# Nanobody design against a Hymenobacter DUF4844 domain-containing protein

Target sequence: MQTTLFQKLESYVTRNNFPLADWDQRGLMPSSEETQQEMQVALVDFLRFLQSCIATLAPGSKPLTLAVQEYLEEWDIIEFDTEEREYLYDLACEILLIVGVNPDDISI

Starting nanobody binder, numbered sequentially along the chain: DVQLVESGGGLVQPGGSLRLSCAASESISRILLVAWYRQGPGEQRELVAVITKKLNTFYADSVKGRFTISRDNAKNMVYLLMSNLRPEDTAVYYCNRLPGEPWGQGTQVTVSS

The predicted pose of the binder on its target:
């Protein structure tokens, strides 16, 4: 059976999104475990938002892109440092491809 | 949650105008997106118009230029102004938010000569 977009998004909720190797690839020391958990909470909030959107908005549609743009402009991640926010935005761009939103259409 | 209630439907002649209202039970200032949908007889529900928290809008091609969505956060209202109505605009109209809520009863718009 085909994996749904909802299930593809759900896989990001349960996986390790901040593995040591990815910190190393970025040239960074890993943030504390507590901070990584807070980053995961922020990412899950974005994932749940997308899951709600695709229930009524077509993947790759203009209204979906519009909703994503405004969500990300107010994404509550200001508490994180610059490198942590960049990491979160990179994950968000990766996740947007799942729902057919081209990250190049998002200005943040 | 927030409950959204549609109103303002009715019978109107082709070429006429009608304003639909979407009243919220709570402040809509935190609601990222409100949308109008419609469902004609035997048809699937389709997206008509979207307005975001920052007042950006989207319209389906079938209504672009004829319908206007607006938002009044002070009154907790979202409106759909429908102009130059056509028989094919006949449908039950629904408003809903994102993240979504269960669908309401909707409001019937009938365009008939």
């Amino acid at each position: 059976m085909q994996t749904t977009l909802f299930q593809k998004l759900e896989s990001y909720v349960t996986r390790n999104n901040f593995p040591l190797a990815d910190w190393d690839q970025r040239g960074l020391m890993p943030s504390s475990e507590e901070t990584q958990q807070e980053m995961q909470v922020a990412l899950v909030d974005f994932l749940r938002f997308l899951q709600s959107c695709i229930a009524t908005l077509a993947p790759g549609s203009k209204p979906l892109t519009l909703a994503v743009q405004e969500y990300l402009e107010e994404w509550d991640i200001i508490e994180f440092d610059t490198e942590e926010r960049e990491y979160l935005y990179d994950l968000a761009c990766e996740i947007l491809l799942i729902v057919g939103v081209n990250p190049d259409d998002i200005s943040i | 949650d927030v409950q959204l209630v549609e109103s303002g439907g009715g019978l109107v002649q082709p070429g006429g105008s009608l304003r639909l209202s979407c009243a919220a039970s709570e402040s809509i200032s935190r609601i990222l997106l409100v949308a109008w949908y419609r469902q004609g007889p035997g048809e699937q529900r389709e997206l008509v118009a979207v307005i975001t928290k920052k007042l950006n809008t989207f319209y389906a091609d079938s209504v672009k230029g004829r319908f206007t969505i607006s938002r009044d956060n002070a009154k907790n209202m979202v409106y759909l102004l429908m102009s130059n109505l056509r028989p094919e605009d006949t449908a039950v109209y629904y408003c809903n938010r994102l993240p979504g809520e269960p669908w309401g009863q909707g409001t019937q718009v009938t365009v008939s000569s």

All structures and binding effects here are computed predictions, not experimental measurements.

## Round 1: L to R at position 32

The binder's L32, in CDR1, rests against the target's F49, E70 and Y71. With R in its place, predicted affinity decreases. The variant has no reliable pose, so its contacts are unknown, but a charged side chain probably suits this partly aromatic pocket poorly.

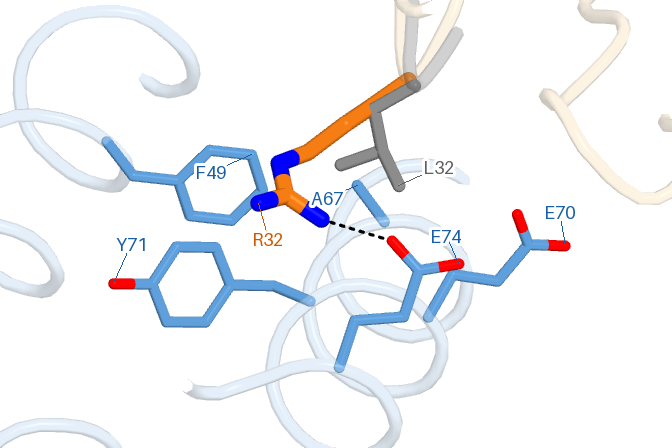
L to R at position 32 near target F49, A67, E70, Y71 and E74, with the old side chain gray, the new one orange and target residues blue. Throughout, dashed lines are the polar contacts of just the one model drawn; the description keeps to bonds found in a majority of the models.

## Round 2: R to S at position 30, P to A at position 99

The binder's R30 has no lasting target contact, and its P99 only grazes the target's S52. Computed binding is about unchanged. S30 and A99 are just as peripheral, and shifts elsewhere may cancel out: binder K54 gains a salt bridge to target E74, for example, while binder Y37 loses its hold on target T56. The starting design remains the running best.

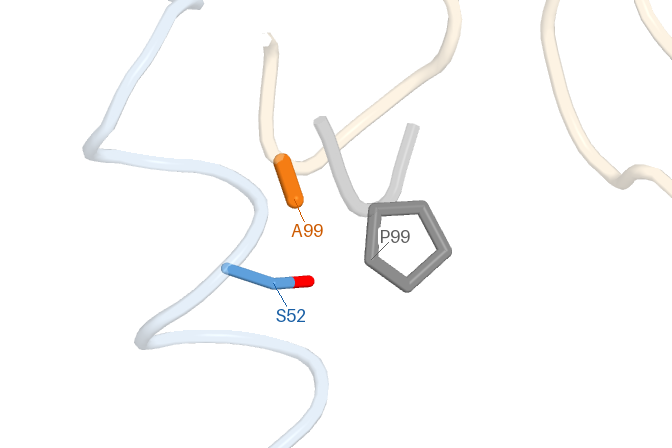
P to A at position 99 near target S52, with the old binder laid onto the new pose.

## Round 3: F to Y at position 58

F58, in the binder's CDR2, lies against the target's K62 and P63. The modelled interaction holds roughly steady, and the replacement is not kept. Y58 meets the same residues, so its hydroxyl seems to add little.

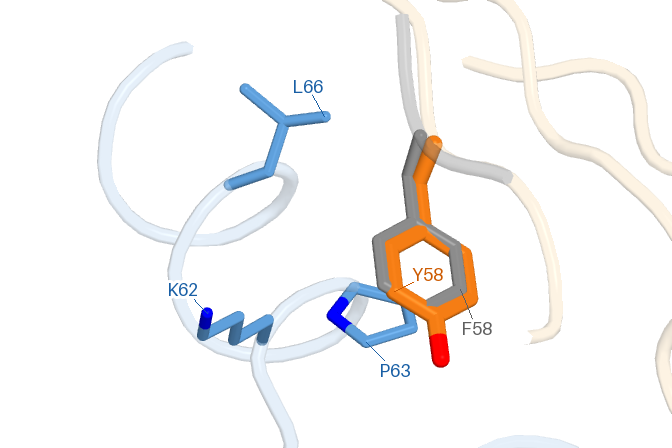
F to Y at position 58 beside target K62, P63 and L66.

## Round 4: V to I at position 50

The binder's V50 only just reaches the target's P63. Predicted affinity increases, making this the running best. I50 sits firmly against P63, probably because its extra carbon fills a nonpolar gap. Binder L33 and P99 also gain contact with target F49, although binder N56 leaves target L66 and binder L98 leaves target C53.

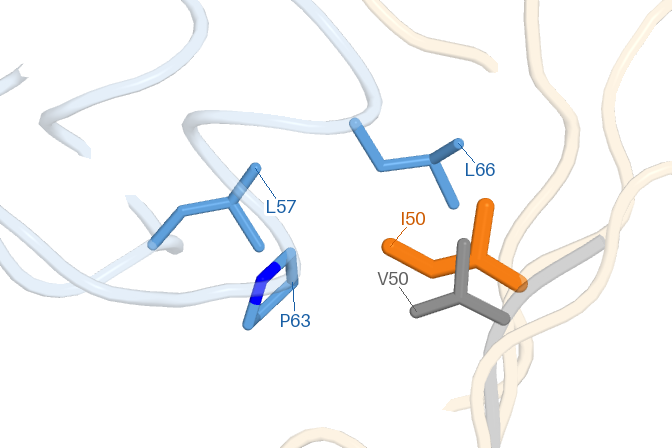
V to I at position 50 with target L57, P63 and L66.

## Round 5: T to S at position 52, F to Y at position 58

The binder's T52 touches the target's L66 and E70 and hydrogen-bonds to E70, while its F58 lies against target K62 and P63. Computed binding goes up, and both replacements are carried forward.

Binder S52 keeps the hydrogen bond but leaves L66, Y58 keeps the same neighbours, and I50 now also reaches target L57. Losing a methyl group may let CDR2 settle closer. Y58 alone made little difference in round 3, which points toward the serine, but that was before I50, so the credit stays with the pair.

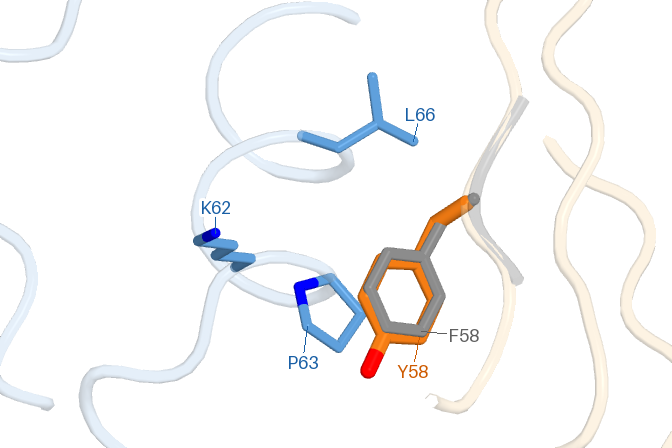
F to Y at position 58 near target K62, P63 and L66.

## Round 6: L to R at position 33

In the running best, L33 contacts the target's F49 and A67. The modelled interaction gets much weaker, and no dependable pose emerges. A long, charged side chain is probably hard to bury against these nonpolar residues.

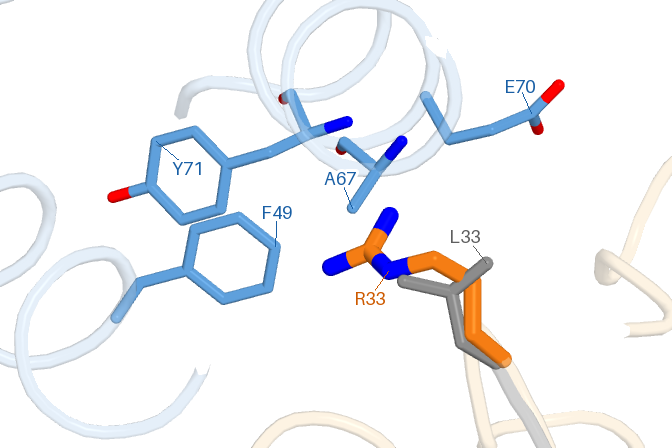
L to R at position 33 near target F49, A67, E70 and Y71, with the variant laid onto the earlier design's pose.

## Round 7: L to M at position 33, Y to F at position 58

The binder's L33 touches target F49 and A67, and its Y58 touches target K62 and P63. Predicted affinity decreases sharply. M33 leaves F49 and lies along target L66, A67 and E70, while binder I50 loses target L57. F58 keeps the tyrosine's contacts. Leucine's branched shape may fit F49 better than methionine does, though the two replacements cannot be separated here.

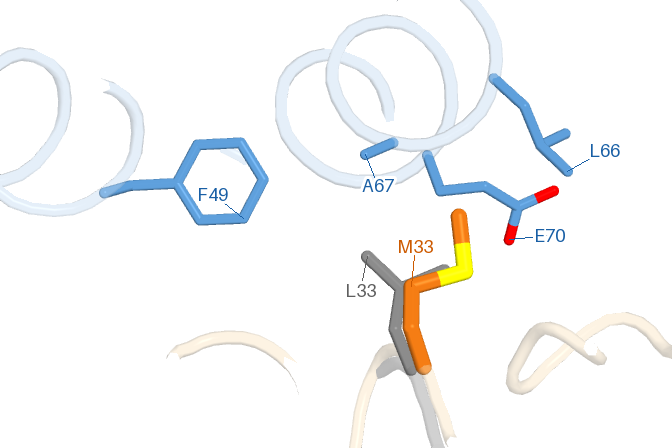
L to M at position 33 among target F49, L66, A67 and E70.

## Round 8: S to Y at position 52, K to D at position 54

The binder's S52 hydrogen-bonds to the target's E70, and its K54 forms a salt bridge with target E73. Together, the replacements send computed binding far down.

Y52 spreads over target L66, A67 and E70 and hydrogen-bonds to the backbone of target P63. D54 gives up the salt bridge and puts a negative charge beside E70, and binder N56 loses its hydrogen bond to that glutamate. Charge repulsion and crowding by the ring could both contribute.

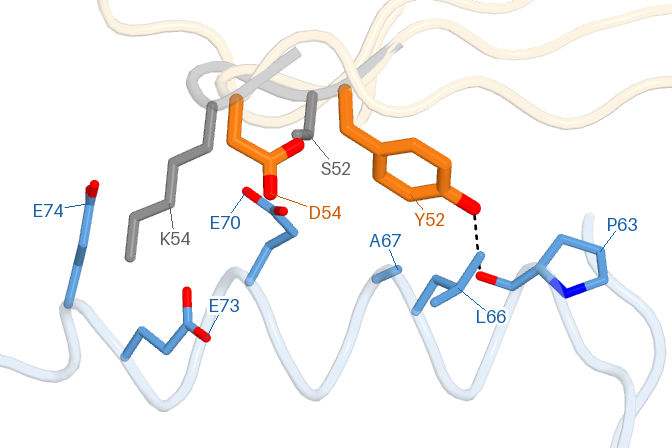
S to Y at position 52 and K to D at position 54, with target P63, L66, A67, E70, E73 and E74.

## Round 9: I to V at position 50

The binder's I50 contacts the target's L57 and P63. On returning to valine, the modelled interaction gets much weaker. V50 touches target L66 instead, and binder L33 loses target F49. As in round 4, isoleucine's extra reach seems to help seat the neighbouring residues too.

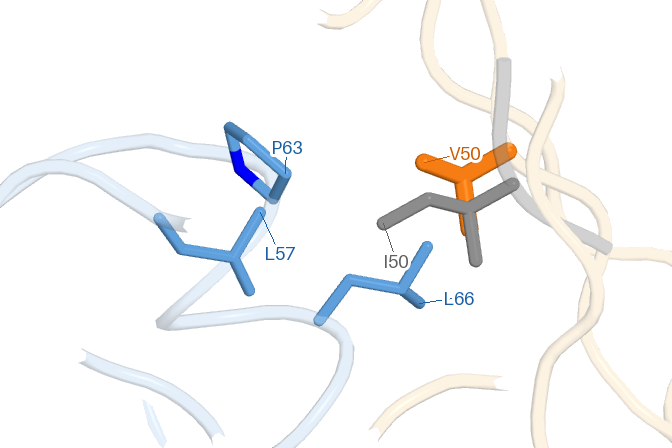
I to V at position 50 near target L57, P63 and L66.

## Round 10: K to V at position 54

The binder's K54 pairs with the target's E73. Computed binding goes down. V54 merely brushes target E70, and the lost salt bridge is the likely cost.

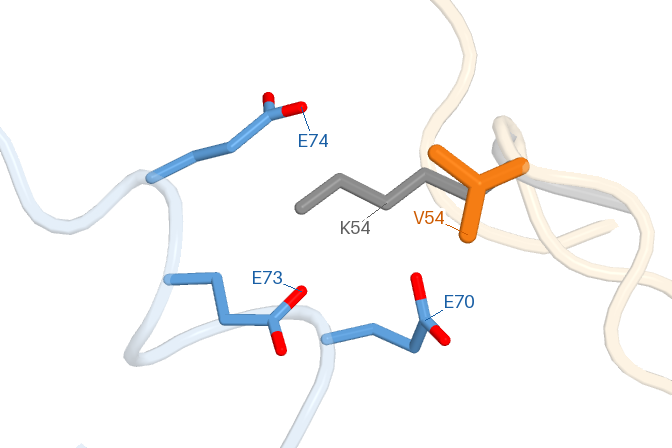
K to V at position 54 beside target E70, E73 and E74.

## Round 11: K to M at position 54

This round again replaces the binder lysine that pairs with target E73. Predicted affinity decreases. M54, like valine, makes only glancing contact with target E70. Methionine is nearly as long as lysine but uncharged, which suggests that this acidic patch rewards the charge.

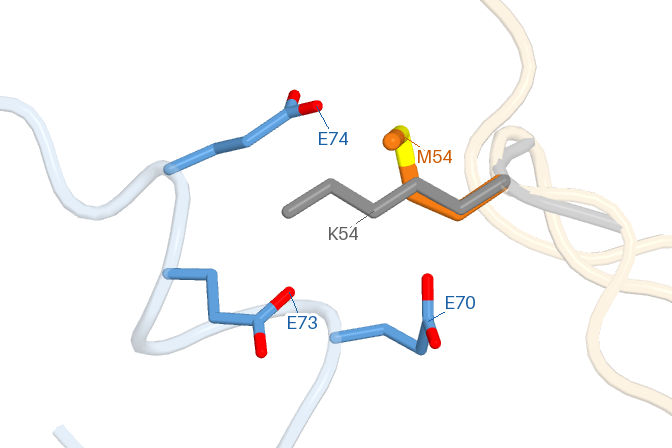
K to M at position 54 beside target E70, E73 and E74.

## Round 12: T to R at position 57

The binder's T57 skims the target's L66. Computed binding hardly moves, and the running best stays. R57 finds no lasting partner, so its added charge probably sits too far from the target's glutamates to matter.

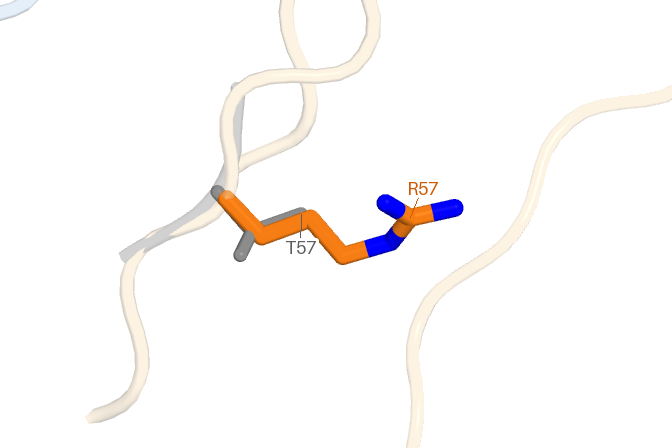
T to R at position 57, with no target residue close enough to draw.

## Round 13: L to R at position 32

The replacement from round 1 is now made in the current running best, where L32 still touches target F49, E70 and Y71. The modelled interaction gets far weaker.

R32 lies against target E70, Y71 and E74 without forming a salt bridge, and it leaves F49. Binder L33 also loses F49, while binder I50 loses target L57 and binder W103 loses target T56. Nearby acids apparently do not make up for the lost hydrophobic fit.

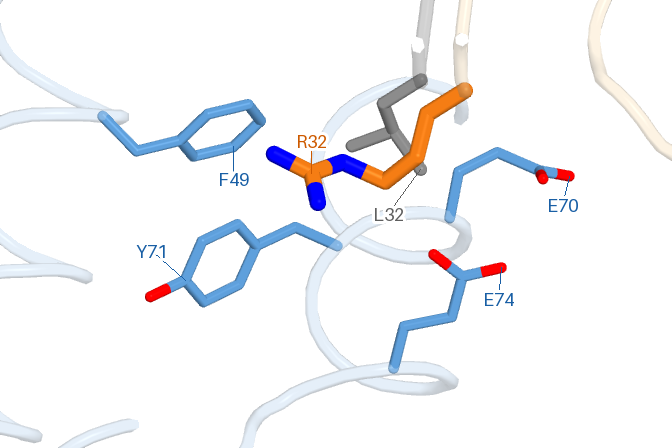
L to R at position 32 with target F49, E70, Y71 and E74.

## Round 14: L to N at position 32

Asparagine, similar in size but polar, replaces the binder leucine that meets target F49, E70 and Y71. Predicted affinity decreases steeply. N32 hydrogen-bonds to the backbone of E70 but gives up both aromatic rings. Taken with the arginine results, this suggests that the pocket needs a nonpolar side chain.

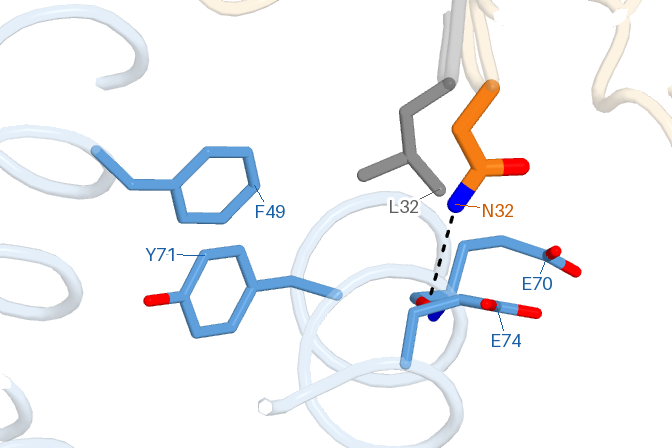
L to N at position 32 with target F49, E70, Y71 and E74.

## Round 15: E to G at position 101

E101, in the binder's CDR3, makes no lasting contact with the target. Computed binding goes up, and the variant becomes the running best. G101 has no steady contact either, but binder L98 regains target C53. The contacts do not fully explain the gain; glycine may let the loop relax, or removing a negative charge may help against an acidic target.

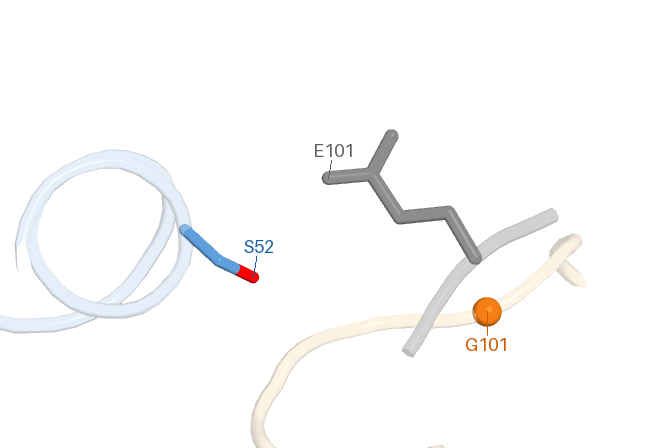
E to G at position 101 near target S52.

## Round 16: K to N at position 53, Y to A at position 58

The binder's K53 forms a salt bridge with target E74, and its Y58 covers target K62 and P63. The modelled interaction gets weaker.

N53 only grazes target E70, and A58 touches target P63 and L66 but not K62. Binder K54 picks up a salt bridge to E74, but binder K64 comes near the like-charged target K62, and binder I50 loses target L57. The missing charge, the missing ring or both may be responsible.

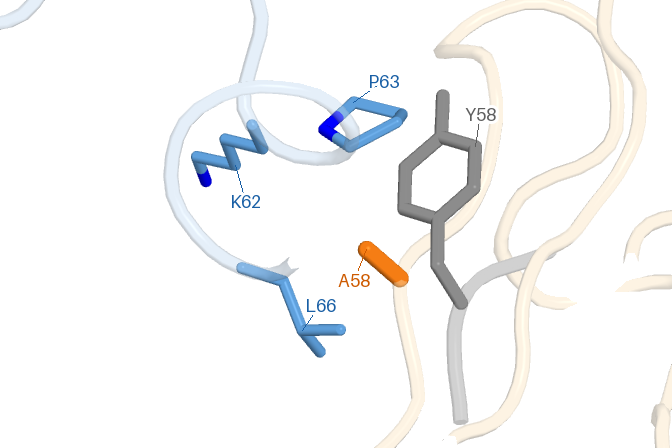
Y to A at position 58 near target K62, P63 and L66.

## Round 17: L to D at position 33

The binder's L33 sits against the target's F49 and A67. Computed binding goes down heavily, and the pose is too uncertain to read. Since arginine also fared badly here, this nonpolar spot probably rejects charge of either sign.

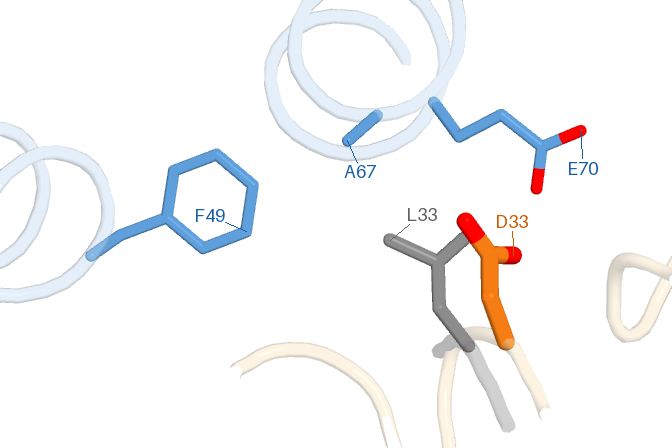
L to D at position 33 near target F49, A67 and E70.

## Round 18: N to D at position 56, P to N at position 99

The binder's N56 hydrogen-bonds to target E70, and its P99 rests on target F49. Predicted affinity decreases greatly, with no trustworthy pose. D56 would face E70 with a like charge, and N99 would put a polar group by F49, but neither replacement is tested alone.

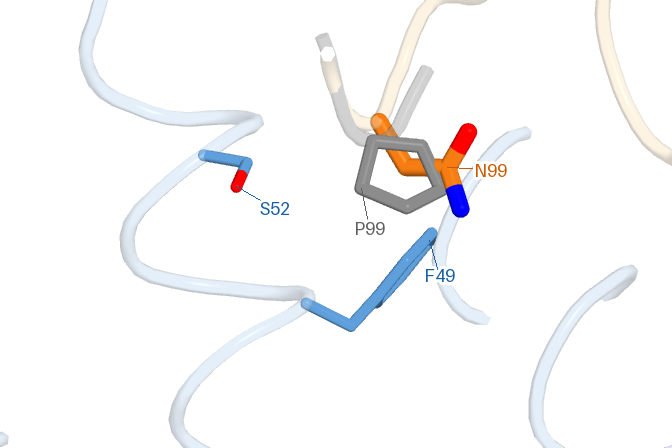
P to N at position 99 near target F49 and S52.

## The overall best design

The design from round 15 is the overall best. It carries V to I at position 50, T to S at position 52, F to Y at position 58 and E to G at position 101. Its predicted binding is far stronger than the starting design's, and its interface is modelled with confidence.

Final sequence: DVQLVESGGGLVQPGGSLRLSCAASESISRILLVAWYRQGPGEQRELVAIISKKLNTYYADSVKGRFTISRDNAKNMVYLLMSNLRPEDTAVYYCNRLPGGPWGQGTQVTVSS

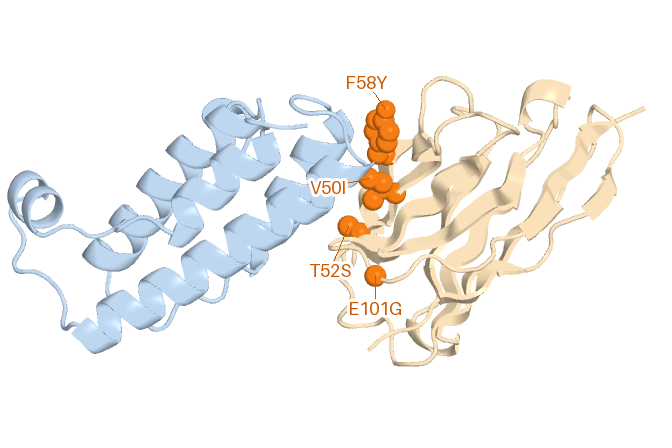
The final complex, with the target pale blue, the binder pale orange and the side chains that differ from the start as orange spheres.

## What this target wants from a binder

The predictions favor hydrophobic side chains on the nonpolar part of this mostly helical site: binder L32 against target F49 and Y71, binder L33 against target F49 and A67, and binder I50 against target L57 and P63. An aromatic ring at binder position 58, either F or Y, covers target K62 and P63.

At the acidic edge, they favor positive charge and hydrogen-bond donors. Binder K54 pairs with target E73 and binder K53 with target E74, while the binder's small S52 and neutral N56 hydrogen-bond to target E70. Of these, only K54 is tested alone.

In CDR3, glycine is favored over glutamate at position 101. Binder L98, P99 and G100 meet target C53, F49 and S52 respectively. In the framework, binder Y37 and W103 hold target T56, and binder L47 touches target L57 and P63, though none of these framework residues is varied.

The predictions argue against charged or polar residues at binder positions 32 and 33, a shorter side chain at 50 and loss of the positive charge at 54. On the evidence of paired replacements only, they also disfavor acids at 54 or 56, methionine at 33 and a bulky ring at 52.